The starting design was a 66-residue minibinder that laid two helices, joined by a loop, across the strands and neighbouring loops of its target, a flavin reductase family protein from Actinomycetes. All structures and effects on binding described here were computed by structure prediction, not measured in the laboratory.

Target sequence: MSEFDTAAFRTTLSRFTTGVVVVTAPGPVGMVVSSFTSVSLDPPLVLFCAGNDSTTWPRIRESGRFCANVLAAGQEAVARRFAGPGDRYEGVGYRPGKHGSPVLDGVHAYVDCEIADEYPGGDHTIVVGRVLGLDTGDATGPLVFHHSRFHDGAVLNSVC

Starting design: SEDEEFERRIRDLGERLGAAMAAGGGPDMWDDEKAFAENYPEYLRLMQQVRELIAAHFARLRRRQQ

Co-folded model of the target and the binder:
Amino acid sequence: MSEFDTAAFRTTLSRFTTGVVVVTAPGPVGMVVSSFTSVSLDPPLVLFCAGNDSTTWPRIRESGRFCANVLAAGQEAVARRFAGPGDRYEGVGYRPGKHGSPVLDGVHAYVDCEIADEYPGGDHTIVVGRVLGLDTGDATGPLVFHHSRFHDGAVLNSVC
Amino acid sequence: SEDEEFERRIRDLGERLGAAMAAGGGPDMWDDEKAFAENYPEYLRLMQQVRELIAAHFARLRRRQQ
């Protein structure tokens, strides 16, 4: 970790594969999102994109806040739960974050936000979050999605 | 105005970004490996432009409050 910074790690992974992010909000509600990324350090902003036909995004918007949960290696069952029908929290451990959005147990990292604005994105909505808090978890690697499969991100090696 | 220019630009980039995401395999780009690989470079380029535009917009808003 000391041989490269977090930005180099994230940049490398984004060019090859995607991480898996679950956006949670009070309710509780949650959805797997595409297109999660940082926007700015000052002010501290992130964004995600939500499909305009999502039945979950309106509930997140109503709450005015969300937590982006970066899933860890081994959490593919959690990702499938939040991507599918039914009770998305069944069998999923979590705690309420400082601002009410669930922080899922065991995640690689989380970013707790309030909604700052939203913009049209074709058949999606671009949701901008102002970061209220963040932290990393104990897991050694991210859940990685590539080649229509989930992969253990902890087996990736630095080549710098 | 700067606000009107931002609104025009974000709408254009947003529509192009949405199209790139849709081409990558429907509403979730990570479900279709072939479509993902073909469209991910364009998605990355558009996302970078969106990030820069939004960051600049919020910086301007903050300065106006001072």
């Amino acid at each position: 970790m000391s041989e490269f910074d977090t930005a180099a790690f994230r940049t490398t992974l984004s060019r090859f594969t995607t991480g898996v992010v679950v956006v949670t909000a009070p309710g509780p509600v949650g959805m797997v999102v595409s297109s999660f990324t940082s926007v700015s350090l000052d002010p501290p902003l992130v964004l995600f994109c939500a499909g305009n036909d999502s039945t979950t995004w309106p509930r997140i918007r109503e709450s005015g806040r969300f937590c982006a949960n970066v899933l860890a290696a081994g959490q593919e069952a959690v990702a499938r739960r939040f991507a599918g029908p039914g009770d998305r929290y069944e069998g999923v451990g979590y705690r309420p974050g400082k601002h009410g959005s669930p922080v899922l147990d065991g995640v690689h990292a989380y970013v707790d936000c309030e909604i700052a604005d939203e913009y049209p994105g074709g058949d999606h909505t671009i949701v901008v979050g102002r970061v209220l808090g963040l932290d990393t978890g104990d897991a050694t690697g991210p859940l990685v999605f590539h080649h229509s499969r989930f992969h253990d991100g902890a087996v990736l090696n630095s080549v710098c | 105005s700067e606000d009107e220019e931002f609104e025009r630009r974000i709408r254009d980039l947003g529509e192009r970004l949405g199209a790139a995401m849709a081409a990558g395999g429907g509403p979730d780009m990570w479900d279709d490996e072939k479509a993902f690989a073909e469209n991910y470079p364009e998605y990355l380029r558009l996302m970078q432009q969106v990030r820069e535009l939004i960051a600049a917009h919020f910086a301007r808003l903050r300065r106006r409050q001072q």

The binder's first helix ran past target Tyr119, Gly122 and His124, while its loop reached target Phe145 and Phe150. Its second helix followed the target from Ser35 to Asp42 and covered a hydrophobic patch that included Val39, Leu45, Leu47 and Val128. Each step edited the parent sequence, meaning the best binder up to that point, and was compared with it.

## Step 1: G14Q and R62I

G14Q replaced a first-helix glycine whose backbone hydrogen-bonded to that of target Gly122, and R62I removed a second-helix salt bridge to target Asp42. The pair produced a large predicted loss, and the binder could no longer be placed reliably. Crowding at position 14, the missing charge, or both may have been responsible.

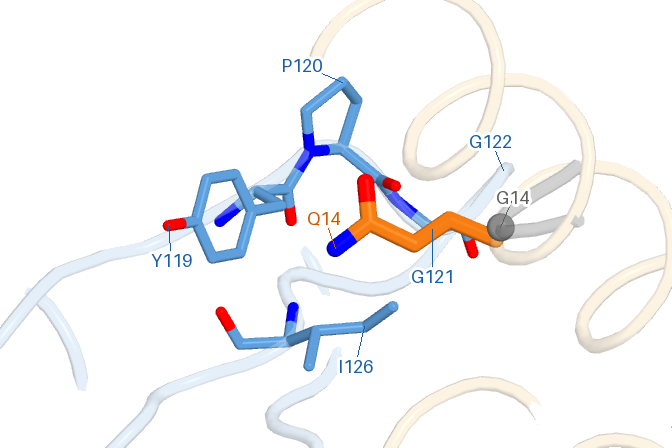
G14Q beside target Tyr119, Pro120, Gly121 and Gly122, with the old side chain in gray, the new one in orange and target residues in blue. Dashes in these pictures mark polar contacts in a single prediction; the discussion ignores those that don't recur across predictions.

## Step 2: M21L and R51Y

M21L altered a first-helix methionine resting against target Cys49 and His124. R51Y replaced a second-helix arginine that lay on target Thr37 and hydrogen-bonded to the Ser38 backbone. The variant came out far behind in the prediction, with no dependable binding arrangement. Branched leucine and rigid tyrosine may have fitted less well than the flexible originals, although their effects were not separated.

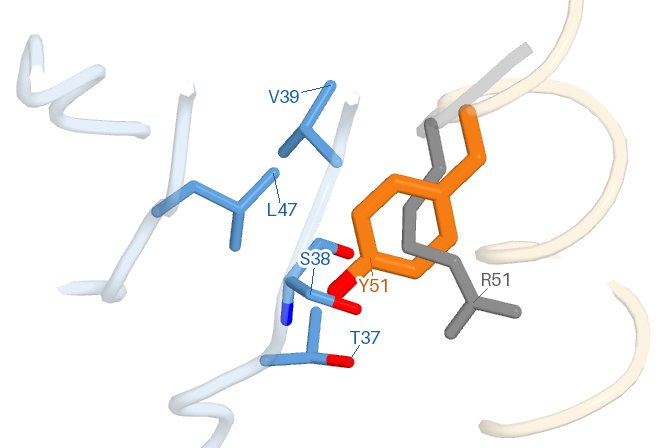
R51Y with target Thr37, Ser38, Val39 and Leu47.

## Step 3: G14Y

G14Y, made alone, put an aromatic ring where the first helix met the backbone of target Gly122. A large predicted loss followed, and the binder's position became uncertain. Glycine allows two backbones to approach closely, so there was probably too little room for tyrosine.

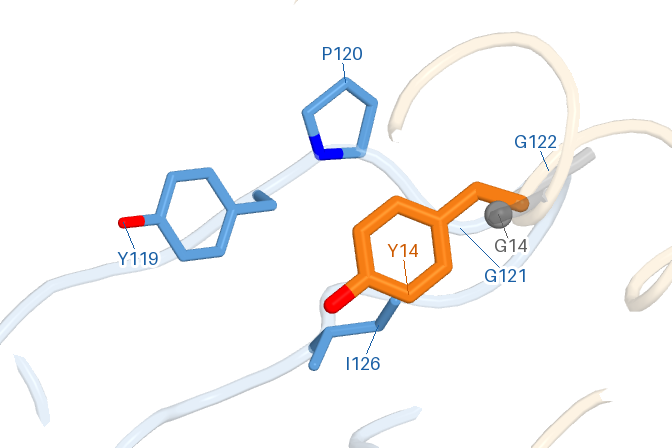
G14Y beside the target segment from Tyr119 to Gly122.

## Step 4: G14A

G14A added only a methyl group at the same contact with target Gly122. This too fell far behind in the prediction and gave no reliable complex. Since alanine normally stabilizes a helix better than glycine, the result suggested that space against the target mattered more here than helix stability.

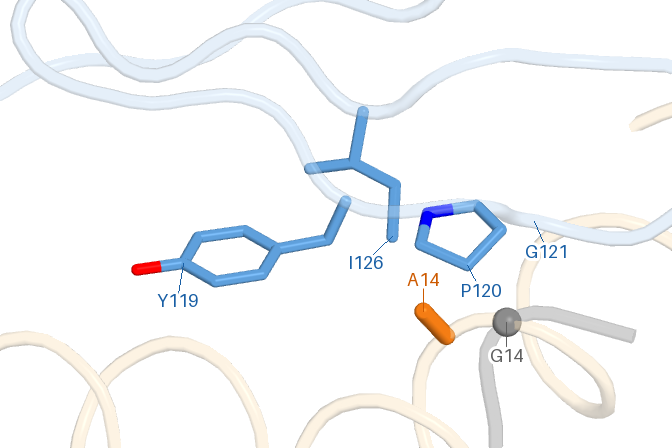
G14A with target Tyr119, Pro120, Gly121 and Ile126.

## Step 5: I10K

I10K exchanged a first-helix isoleucine lying against target Tyr119 for lysine. The predicted loss was large, leaving no trustworthy view of the new contacts. The edit probably removed a snug hydrophobic contact while bringing a charge into a partly buried site.

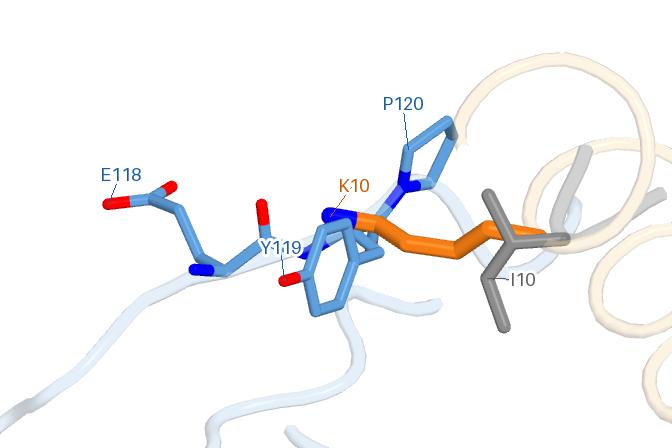
I10K near target Glu118, Tyr119 and Pro120.

## Step 6: F6I

F6I changed the phenylalanine one helical turn earlier, which also leaned on target Tyr119. The design came out far behind in the prediction and lacked a settled position on the target. Hydrophobicity alone seemed insufficient, perhaps because isoleucine had neither the reach nor the flat face of the ring.

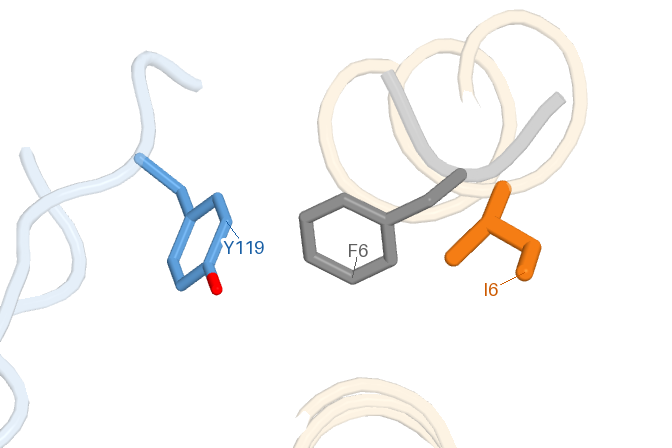
F6I next to target Tyr119.

## Step 7: D28N and I54Y

D28N neutralized a loop aspartate with no persistent target contact, while I54Y enlarged a second-helix residue nestled among target Val39, Tyr119 and Val128. Together they gave a large predicted loss, and no convincing complex emerged. Overfilling of that hydrophobic site was a plausible cause, but the loop edit could also have contributed.

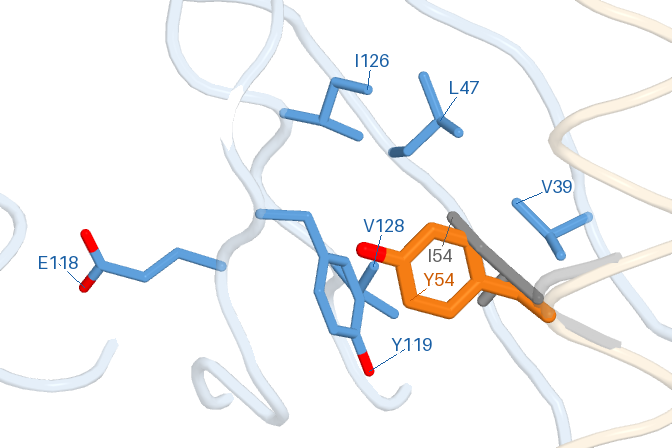
I54Y among target Val39, Leu47, Tyr119, Ile126 and Val128.

## Step 8: K34E and A37R

K34E reversed a charge early in the second helix, and A37R added a positive charge about one turn along. Neither original residue consistently touched the target. The result was a large predicted gain, and both edits entered the parent sequence.

The new side chains made no lasting target contact either. Elsewhere, binder Asp28 came to rest on target Ser34, and binder Trp30 left target Val32. Glu34 and Arg37 were suitably spaced for a salt bridge within the helix, which might have steadied it and the adjoining loop. The contacts did not establish this, and neither edit could be credited alone.

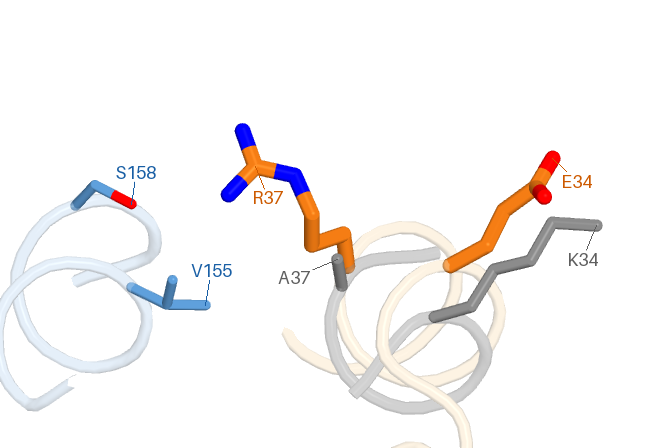
K34E and A37R with target Val155 and Ser158.

## Step 9: E33N and R51K

E33N changed a second-helix glutamate that had no stable target partner in this parent sequence. R51K shortened the basic residue contacting target Thr37 and the Ser38 backbone. The variant came out behind in the prediction and was not kept. Lys51 retained both interactions, added a hydrogen bond to target Thr37 and reached Val39, so the contacts did not explain the loss, which could have arisen from either edit.

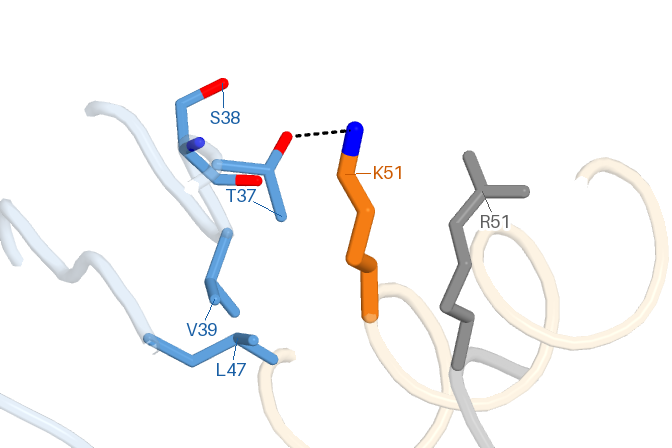
R51K beside target Thr37, Ser38 and Val39.

## Step 10: D32M

D32M placed methionine at the end of the binder loop, where aspartate had made no regular contact with the target. It caused a large predicted loss, with no well-defined placement of the binder. An aspartate just before a helix often caps it by accepting backbone hydrogen bonds, so Asp32 may have had a structural role that methionine could not fill.

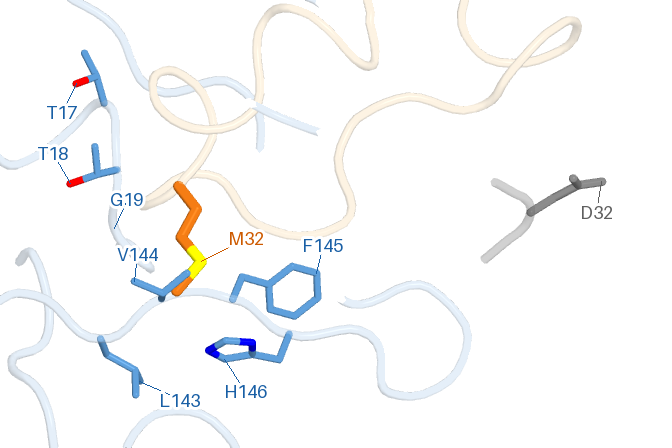
D32M with target Thr17, Thr18, Phe145 and His146.

## Step 11: W30S

W30S substituted a small polar residue for the loop tryptophan that lay against target Phe150. The design came out ahead in the prediction, and the edit was carried forward. Ser30 only grazed target Ser148, so the benefit was probably indirect: removing the bulky ring may have let the loop settle more comfortably.

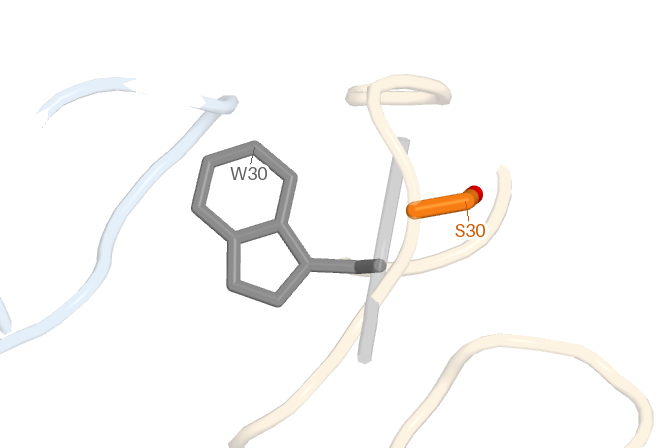
W30S, with no target residue near enough to be drawn.

## Step 12: G26A

G26A added a methyl group to a loop glycine without a consistent target contact. This brought a predicted gain, and Ala26 joined the parent sequence. The alanine likewise found no steady partner on the target. It may instead have limited the loop's flexibility, lowering the cost of adopting the bound shape.

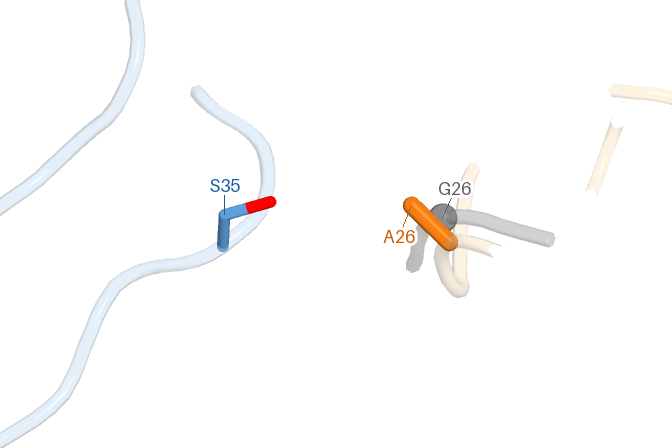
G26A near target Ser35.

## Step 13: M29S and V50F

M29S trimmed a loop methionine that contacted target Ala83, Phe145 and Phe150. V50F enlarged a second-helix valine that only brushed target Leu47 and Ile126. The prediction put this variant far behind and could not seat it reliably. Phenylalanine may have been too large for the gap beneath the helix, although shortening the methionine could also have played a part.

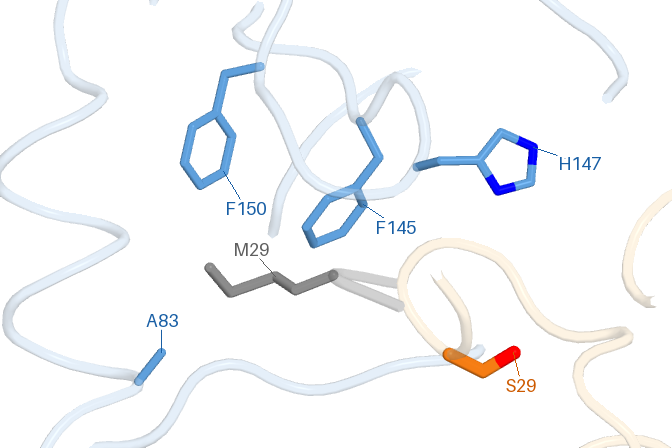
M29S with target Ala83, Phe145, His147 and Phe150.

## Step 14: F6Y

F6Y added a hydroxyl to the first-helix ring resting on target Tyr119. The outcome was a large predicted loss. Tyr6 stayed against Tyr119 and even hydrogen-bonded to it, but binder Arg51 lost its bond to the target Ser38 backbone. Accommodating the hydroxyl may have shifted the binder at the expense of the second helix. Taken with F6I, this suggested that the site preferred a ring without a polar group.

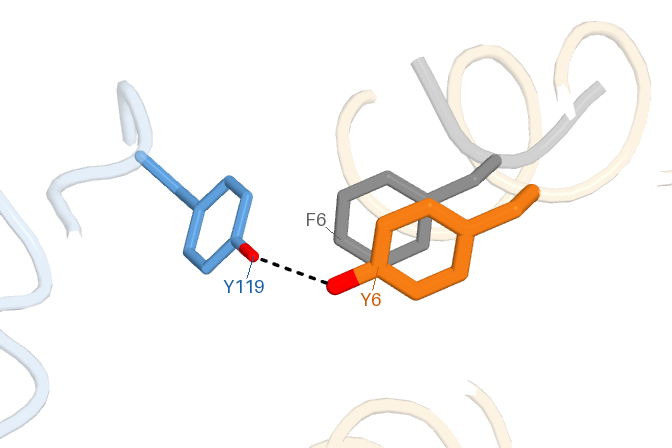
F6Y beside target Tyr119.

## Step 15: F58E

F58E introduced an acid where a second-helix phenylalanine had covered target Leu45, Ala116 and Val128. It finished far behind the parent sequence in the prediction. Of those partners Glu58 kept only Leu45, and it sat near the negative charge of target Asp117. Binder Met47 and Arg62 also lost their packing against target Leu47 and Asp42, respectively, although binder Phe36 gained contact with target His146. Reduced hydrophobic cover and charge repulsion probably acted together.

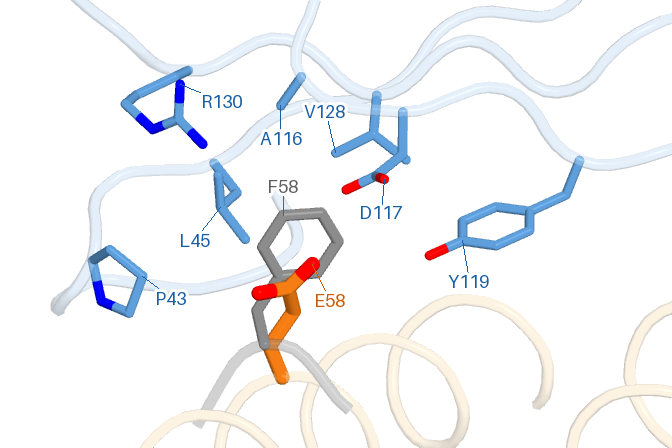
F58E among target Leu45, Ala116, Asp117 and Val128.

## Step 16: M29N and R62E

M29N replaced the loop methionine touching target Ala83, Phe145 and Phe150. R62E reversed the charge of the arginine that held target Asp42 through packing, a salt bridge and a hydrogen bond to its backbone. The variant came out about level in the prediction, and the parent sequence was retained. Asn29 kept only target Phe145, whereas Glu62 lay against target Pro43 and formed a salt bridge with target Arg130. The new pairing may have offset the lost contacts, though neither edit was tested alone.

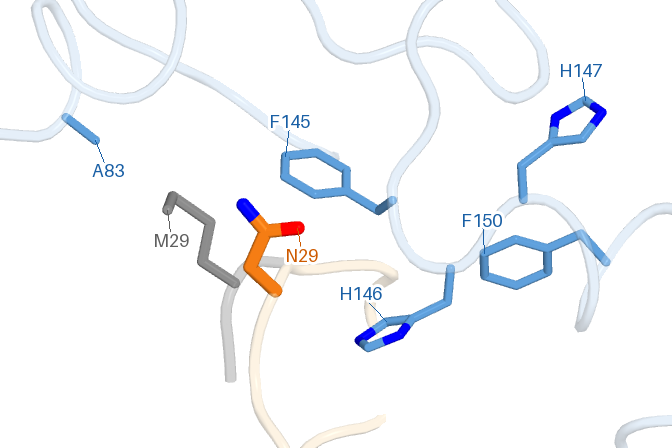
M29N near target Ala83, Phe145 and Phe150.

## The final design and the target's preferences

The best design overall was that of step 12, which carried G26A, W30S, K34E and A37R. It came out far ahead of the starting design in the prediction, with a confidently modelled interface.

Final design: SEDEEFERRIRDLGERLGAAMAAGGAPDMSDDEEAFRENYPEYLRLMQQVRELIAAHFARLRRRQQ

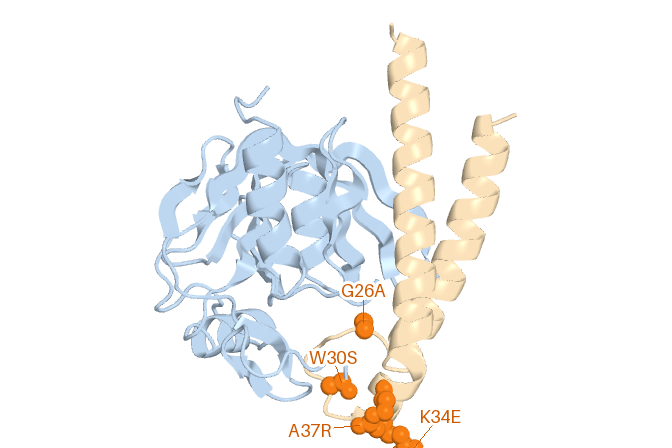
The final complex, with the target in pale blue, the binder in pale orange and the side chains that differ from the start as orange spheres.

On the first helix, the predictions favored Phe6 and hydrophobic Ile10 against target Tyr119, and glycine at position 14, where even alanine was poorly tolerated. On the second, they favored nonpolar Phe58 over target Leu45, Ala116 and Val128. Binder Met21, Met47 and Ile54 extended this hydrophobic face, and Arg51 bonded to the target Ser38 backbone, although none of these four was edited alone. Binder position 62 appeared to accept either charge, with target Asp42 or Arg130 as its partner.

The predicted gains all arose in or near the binder loop, with alanine at 26, serine at 30, and Glu34 together with Arg37. In the final model, binder Met29 lay on target Ala83, Phe145 and Phe150, binder Ser30 shared a backbone hydrogen bond with target Ser148, and binder Phe36 met target His147 and Val159.

The predictions disfavored a side chain at binder position 14, lysine at 10, glutamate at 58, either substitute for Phe6, and methionine in place of Asp32. Overall, they favored preserving the closely fitted hydrophobic face and refining the loop beside it.